# Reshaping a minibinder against a Hymenobacter ASCH domain protein

The binder covers a patch of strands and loops on an ASCH domain-containing protein from Hymenobacter. Leucines, prolines and a phenylalanine provide nonpolar surface, interspersed with histidines and a few charged side chains.

Target sequence: MILGFDPAFAAPIQAGTKIHTIRRGYRWQAGQLISFCLNADQATGQTFHPDNTVSSIQHLRILHGQHLFIDERPILGAELEQLAQHDGFPNSEALLNWFHYHYGPLFEGQLIHWTPARY

The starting minibinder has 71 residues and meets this patch with two helices.

Starting sequence: MTKAEIYAAIKELNARSYLPAYEEYDRLMRRLRRKGRRGEGPSGAERAEYDRIQRKFAAHERELNELLAML

In silico complex, binder last:
């Protein structure tokens, strides 16, 4: 029920420019309540945005820190840039580098939506 | 090839080439992390294994880029 965020993502979420998040694994589903929290791994975690609901899930894979797939479809060019910006990154390079640094050559997980947008 | 055929070819390529190479990579990294906790560095054989895995990743990426160029 709780989604923890780095402080850098709070302002884009509050502004409505970050409209989804990417999480490793397969434990989310549509209809789940979202509580937006900073420091969610601490006893004093703080919410920073009104609760929302998971509107939909898409499956996401990143290979070589370079190639992003949604539901087995490669996401390329302007669509990839839009996805990165909607996830709160300045561009696709920033998103891809972040996931490569944190997860290495393979990331598998979920794109968690709380708006009607989908890829 | 249609887009659907290209997507299917990419899925097949990833399954036959990328995922097995990633399993090799993951096993090696787990072994090296255990060794690192004991203060041990990679052996010569382990460095060679890493290089072989990187060549498999490079080969997969070349084939992937060929399929992506058809889109």
């Amino acid at each position: 029920m709780i989604l923890g965020f780095d402080p850098a993502f709070a302002a884009p979420i509050q502004a409505g420019t970050k409209i989804h998040t990417i999480r490793r694994g397969y434990r989310w589903q549509a209809g789940q309540l979202i509580s937006f929290c900073l420091n969610a791994d601490q006893a004093t975690g703080q919410t920073f945005h009104p609760d929302n609901t998971v509107s939909s899930i898409q499956h996401l894979r990143i290979l070589h820190g370079q190639h992003l797939f949604i539901d087995e479809r490669p996401i390329l060019g302007a669509e990839l840039e839009q996805l990165a910006q909607h996830d709160g990154f300045p561009n696709s390079e920033a998103l891809l580098n972040w996931f490569h640094y944190h997860y290495g050559p393979l990331f598998e997980g979920q794109l968690i939506h709380w708006t009607p947008a989908r890829y | 090839m249609t887009k659907a055929e290209i997507y299917a070819a990419i899925k097949e390529l990833n399954a036959r080439s990328y995922l097995p190479a990633y399993e090799e990579y993951d096993r090696l990294m787990r072994r090296l992390r255990r060794k690192g906790r004991r203060g041990e560095g990679p052996s010569g054989a382990e460095r060679a294994e890493y290089d072989r895995i990187q060549r498999k990743f490079a080969a997969h990426e070349r084939e992937l880029n060929e399929l992506l160029a058809m889109l």

Every structure and binding outcome here is computed, and none is measured. Each round alters the best design so far and is compared with it, and only improvements are carried forward.

## Round 1: L68G

Binder L68, on helix 2, rests against target P74 and L76. Bearing the L68G substitution, the binder is predicted to bind much less strongly. No reliable bound arrangement emerges. Glycine removes the nonpolar side chain and tends to loosen helices, and either effect could be responsible.

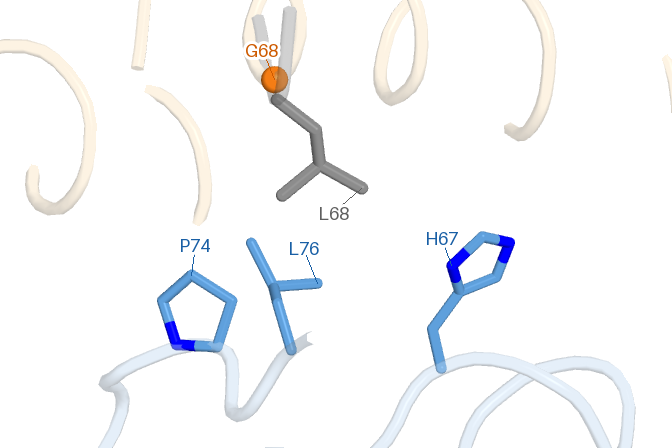
L68G is overlaid on the earlier pose, with the old side chain gray, the new residue orange and target H67, P74 and L76 blue. Only one of the repeated predictions is pictured each time, with dashes for its possible hydrogen bonds; the text follows the consensus of the predictions, so the two can differ.

## Round 2: E61H

Binder E61, on helix 2, lies against target H64 and H67 and hydrogen-bonds to the latter. E61H is predicted to be highly unfavorable for binding. The binder's placement becomes uncertain, perhaps because a rigid, polar ring fits poorly beside two target histidines.

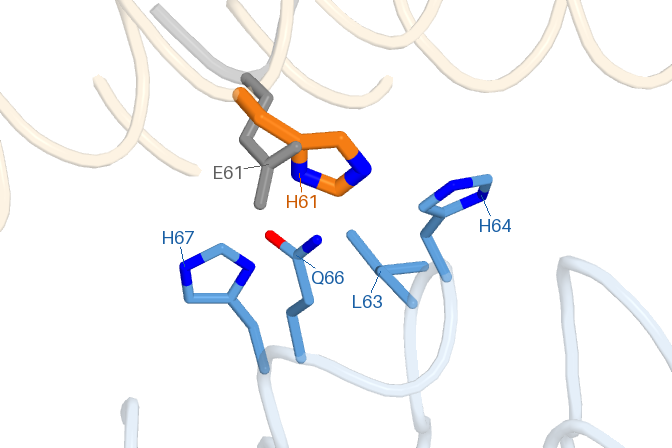
E61H is shown with target L63, H64, Q66 and H67.

## Round 3: N14S

Binder N14, on helix 1, only grazes target L63 and F69. Predicted affinity after N14S stands far below that of the best design so far. The complex cannot be modelled with confidence, an effect that such light contacts do not explain.

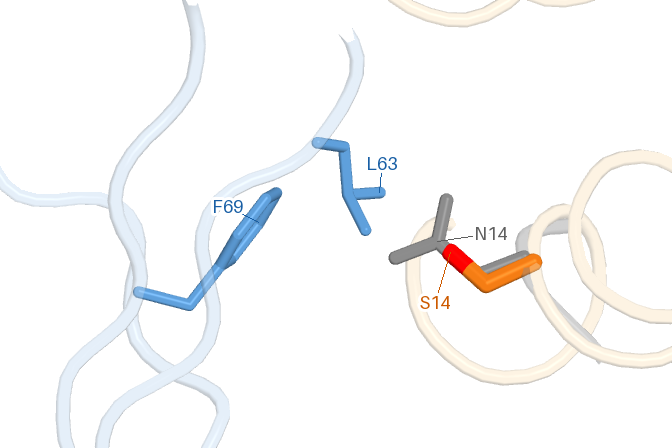
N14S is overlaid on the earlier pose beside target L63 and F69.

## Round 4: Y22T

Binder Y22, on helix 1, covers target P105 and L106. With Y22T, the binder is expected to bind much less strongly. Threonine makes no lasting target contact, and binder Y18 and Y25 lose their interactions with target P105, while Y18 picks up target R61 and E108. The large ring probably helps position the whole helix.

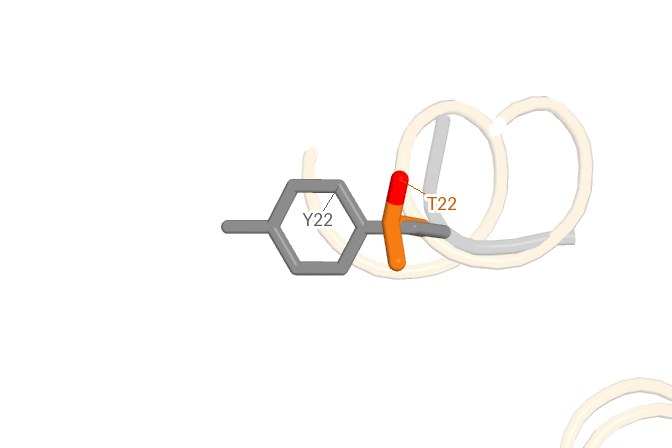
Y22T is shown with the old binder overlaid on the new pose and no target residue near enough to draw.

## Round 5: F57Q

Binder F57, on helix 2, touches target H64 and P105. F57Q is computed to be unfavorable for binding. Glutamine keeps only H64, and binder Y18, Y22 and Y25 lose interactions with target P105, although binder N65 and L68 gain contacts with target H67. A polar side chain seems to disrupt the aromatic cluster around the proline.

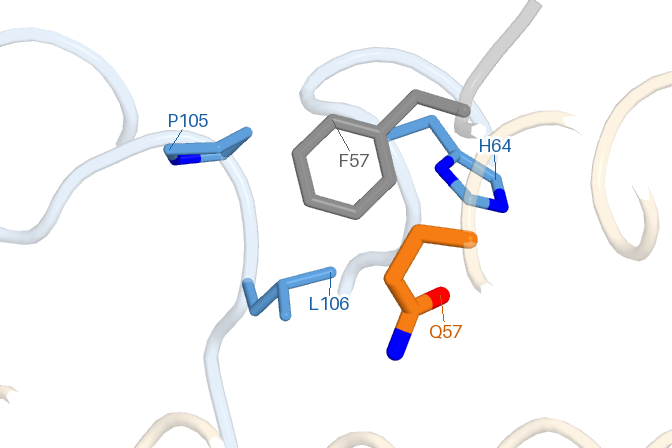
F57Q is shown with target H64, P105 and L106.

## Round 6: N65E

Binder N65, on helix 2, just brushes target H67. Modelled affinity after N65E stands above that of the best design so far, and the change is kept. Glutamate also scarcely reaches H67, but binder Y18 gains packing against target P105, and binder L19 against target L106. Contacts at position 65 do not explain the gain, though glutamate's greater preference for helices may contribute.

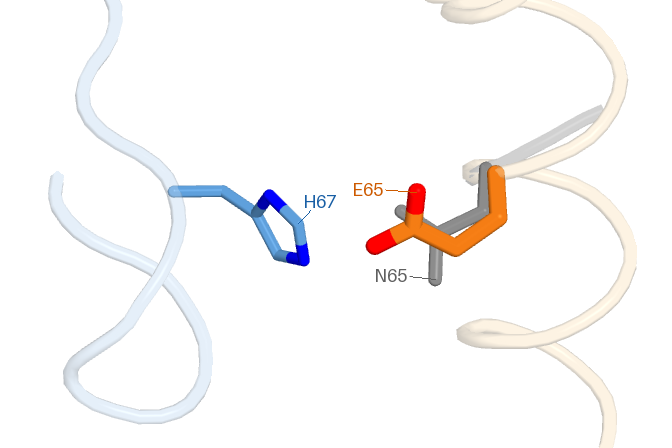
N65E is shown beside target H67.

## Round 7: Y7F

Binder Y7, on helix 1, leans on target R73 and P74. Bearing Y7F, the binder is predicted to hold the target far less strongly. It finds no dependable position. Only a hydroxyl is removed, and that group has no modelled hydrogen bond to the target, so the cause is unclear.

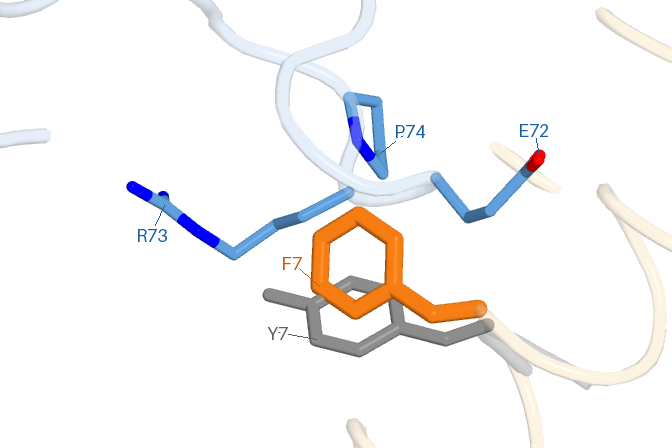
Y7F is overlaid on the earlier pose near target E72, R73 and P74.

## Round 8: L68D

Aspartate replaces binder L68, which sits against target P74 and L76. L68D is predicted to be strongly unfavorable for binding. As with glycine, no convincing complex forms. The two results suggest that this spot needs nonpolar bulk, good helix-forming ability or both.

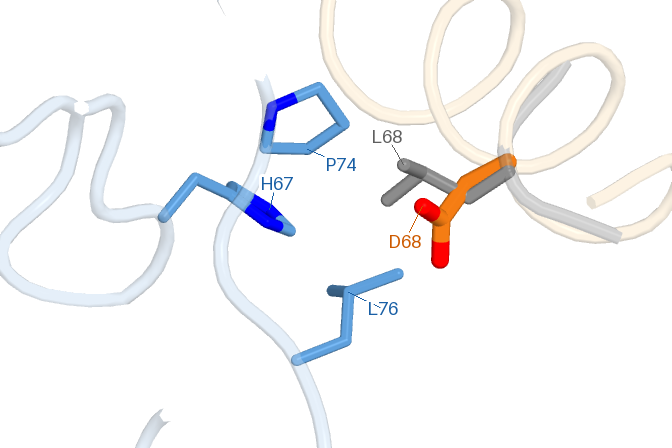
L68D is overlaid on the earlier pose near target H67, P74 and L76.

## Round 9: N14T and E61L

In the best design so far, binder N14 contacts target L63, while binder E61 touches and hydrogen-bonds to target H67. Predicted affinity after N14T and E61L stands above that design's, so both changes join N65E.

Binder T14 only skims target R61 and L63. Binder L61 settles against target H64, and binder E65 takes over the packing and hydrogen bond at target H67. Binder Y18 trades packing on target H64 and L106 for a hydrogen bond to H64. Leucine may suit the histidine's flat face, but neither change can be credited alone.

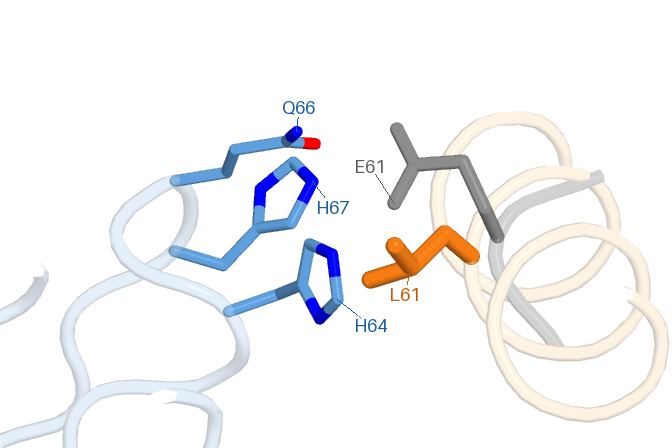
E61L is shown with target H64, Q66 and H67.

## Round 10: K11R

Binder K11, on helix 1, lies along target E72. With K11R, the binder is expected to bind with about the same strength, so lysine stays. Arginine keeps the contact and forms a salt bridge with E72. Such charge pairs often add little at a surface, where water competes for both partners.

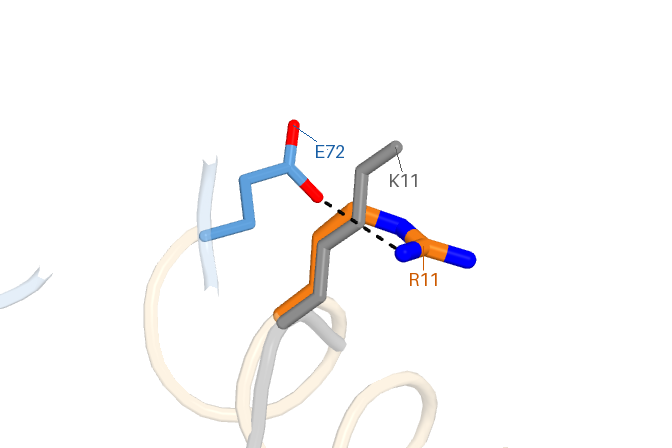
K11R is shown beside target E72.

## Round 11: Y7L

Leucine replaces binder Y7, which still contacts target R73 and P74. Y7L is computed to be roughly neutral for binding and is not adopted. Leucine retains only P74, suggesting that the ring and its R73 contact are dispensable here. Y7F belongs to an earlier design, so the two results are not directly comparable.

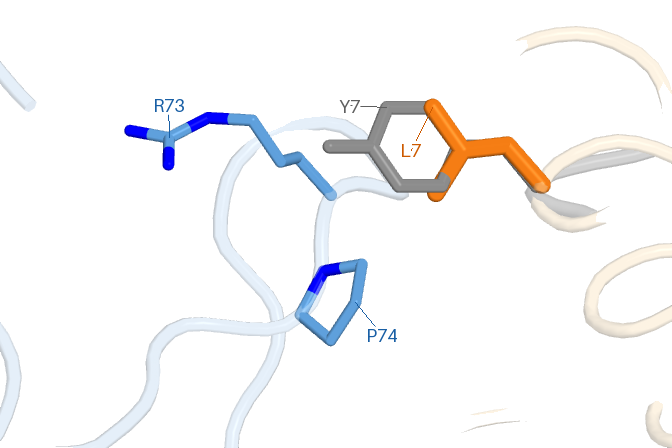
Y7L is shown with target R73 and P74.

## Round 12: Y25I

Binder Y25, on helix 1, rests on target P105. Modelled affinity after Y25I stands below that of the best design so far. Isoleucine has no stable contact with the target, binder Y18 rearranges its interactions, and binder F57 leaves target H64. The shorter side chain probably cannot span the gap to the proline.

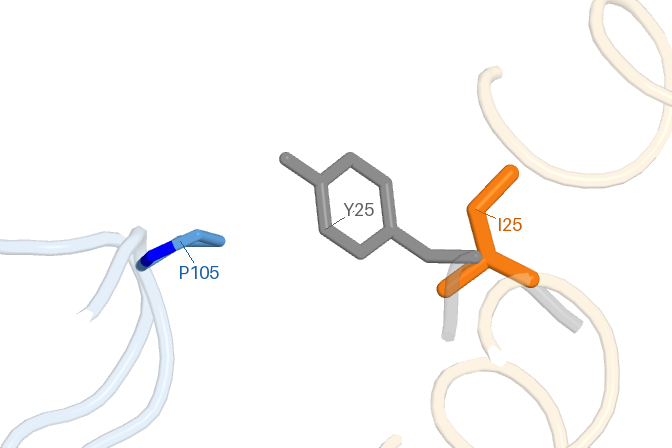
Y25I is shown near target P105.

## Round 13: Y25N

Asparagine now replaces binder Y25 opposite target P105. Bearing Y25N, the binder is predicted to bind less strongly. The new side chain makes only a glancing contact with the proline. Since both a nonpolar and a polar replacement fall short, tyrosine's reach and broad face likely matter.

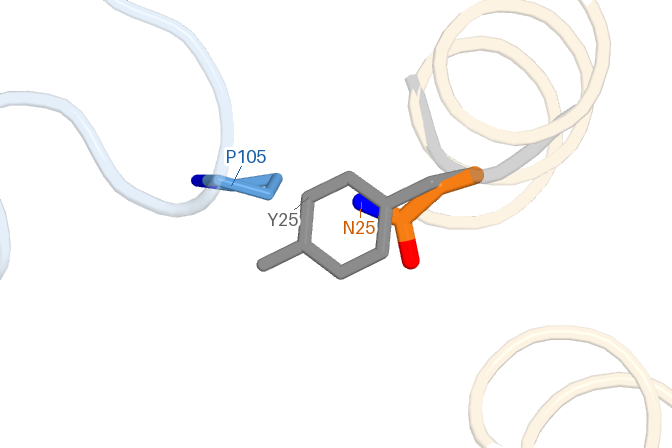
Y25N is shown near target P105.

## Round 14: D51A

Binder D51, on helix 2, has no persistent contact with the target. D51A is predicted to be favorable for binding and is carried forward. Alanine has no such contact either, but binder T14 now packs against target L63. Binder Y18 regains packing on target H64 and L106 while giving up a hydrogen bond to H64 and packing on P105, and binder F57 leaves target H64. The benefit is presumably indirect, perhaps through a steadier helix.

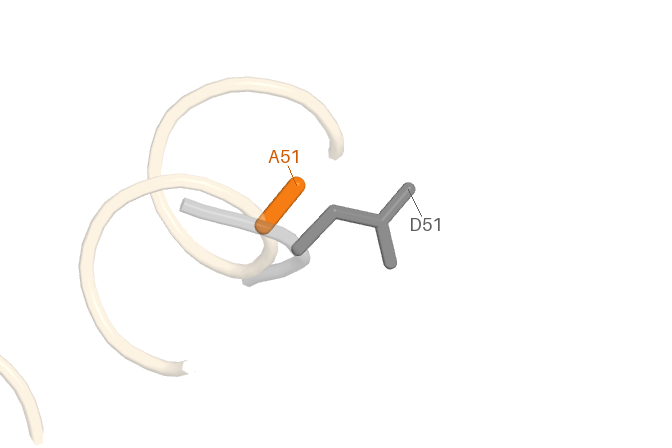
D51A is shown with no target residue near enough to draw.

## Round 15: E65D

Binder E65 both touches and hydrogen-bonds to target H67. Computed affinity after E65D stands below that of the best design so far. Aspartate, one carbon shorter, keeps the hydrogen bond but loses the packing. Among other shifts, binder H60 loses its hydrogen bond to target H64. Like asparagine before it, aspartate may lack the length or helix preference that suits this position.

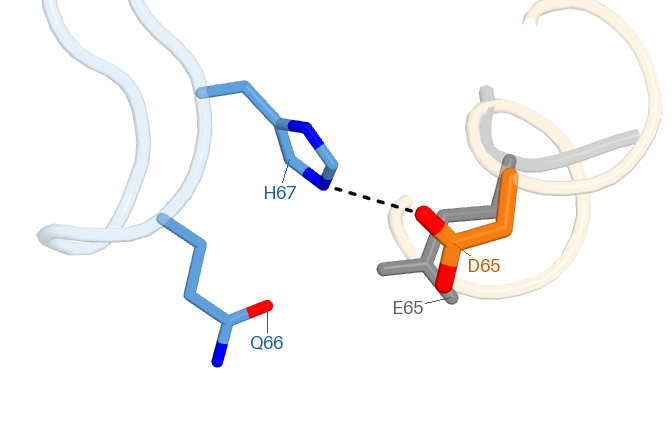
E65D is shown with target Q66 and H67.

## Round 16: I10N and F57A

Binder I10, on helix 1, meets target F69, and binder F57 meets target P105. Together, I10N and F57A are predicted to be very unfavorable for binding. Binder N10 instead hydrogen-bonds to the backbone of target E72, binder A57 touches target L106, and binder Y18 exchanges target H64 for R61 and E108. Losing two nonpolar supports probably lets the binder slip, though each change's share is unknown.

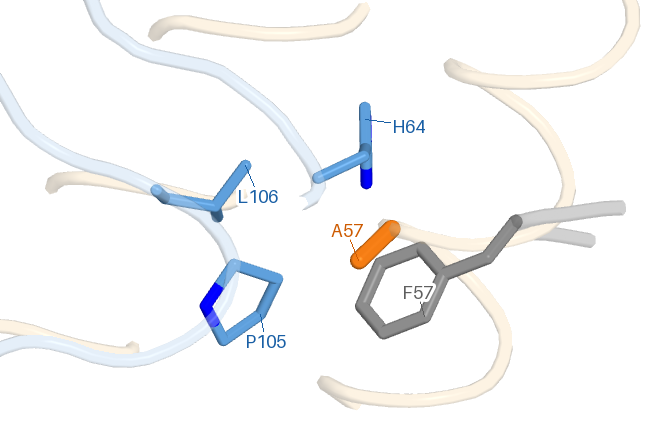
F57A is shown with target H64, P105 and L106.

## Round 17: F57M and L61F

Binder F57 sits on target P105, and binder L61 on target H64. Bearing F57M and L61F, the binder is expected to bind far less strongly. Methionine keeps P105, and phenylalanine spreads across target L63, H64 and H67. However, binder T14 and Y18 lose target L63 and L106, respectively, and binder H60 loses its hydrogen bond to target H64. The larger ring may crowd its neighbors, but the two changes cannot be separated.

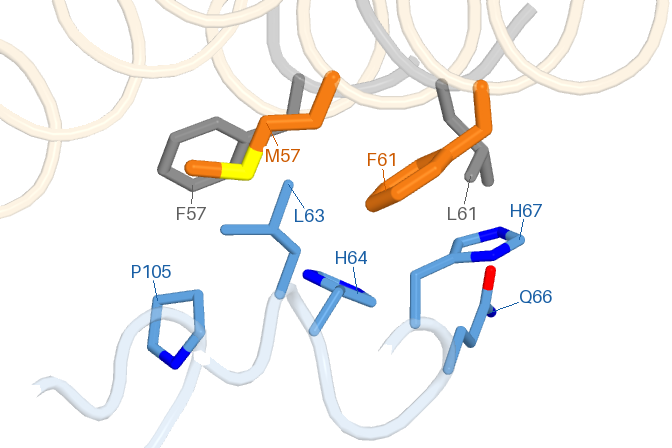
L61F and F57M are shown with target L63, H64, Q66, H67 and P105.

## The final design

The best design overall comes from round 14 and carries N14T, D51A, E61L and N65E. It is predicted to bind far better than the starting design, and its interface is modelled with confidence.

Final sequence: MTKAEIYAAIKELTARSYLPAYEEYDRLMRRLRRKGRRGEGPSGAERAEYARIQRKFAAHLRELEELLAML

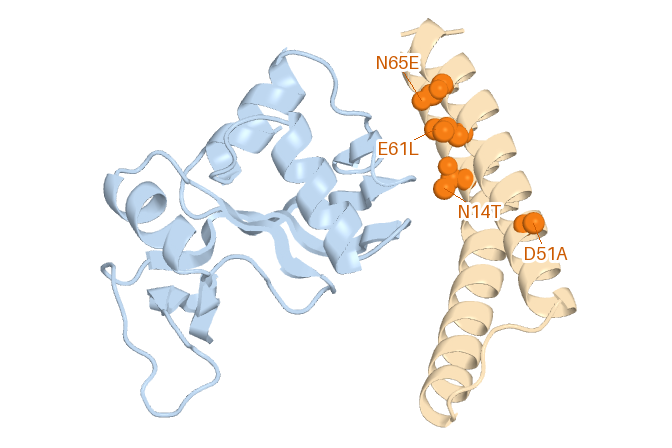
The final complex shows the target in pale blue and the binder in pale orange, with side chains that differ from the start as orange spheres.

## What this target wants from a binder

The predictions favor large aromatic side chains around target P105 and L106, supplied by binder Y18, Y22, Y25 and F57. Y18 also hydrogen-bonds to the target backbone at H64 and P105. Every variant that removes the ring at binder position 22, 25 or 57 has weaker predicted binding.

At the histidines, the favored arrangement puts binder H60 and L61 against target H64, and a full-length glutamate at binder position 65 against target H67. Binder L61 is supported only in combination with T14, which meets target L63. Nonpolar binder I10 and L68 cover target F69 and P74, respectively, and alanine is preferred to aspartate at binder position 51, away from the contacts. In a later design, binder position 11 accepts arginine and position 7 accepts leucine.

The predictions argue against glycine or aspartate at binder position 68, histidine at 61 and aspartate at 65, as well as F57M paired with L61F. They also urge caution with apparently mild changes, since N14S and Y7F each carry a large predicted cost that the contacts alone would not suggest.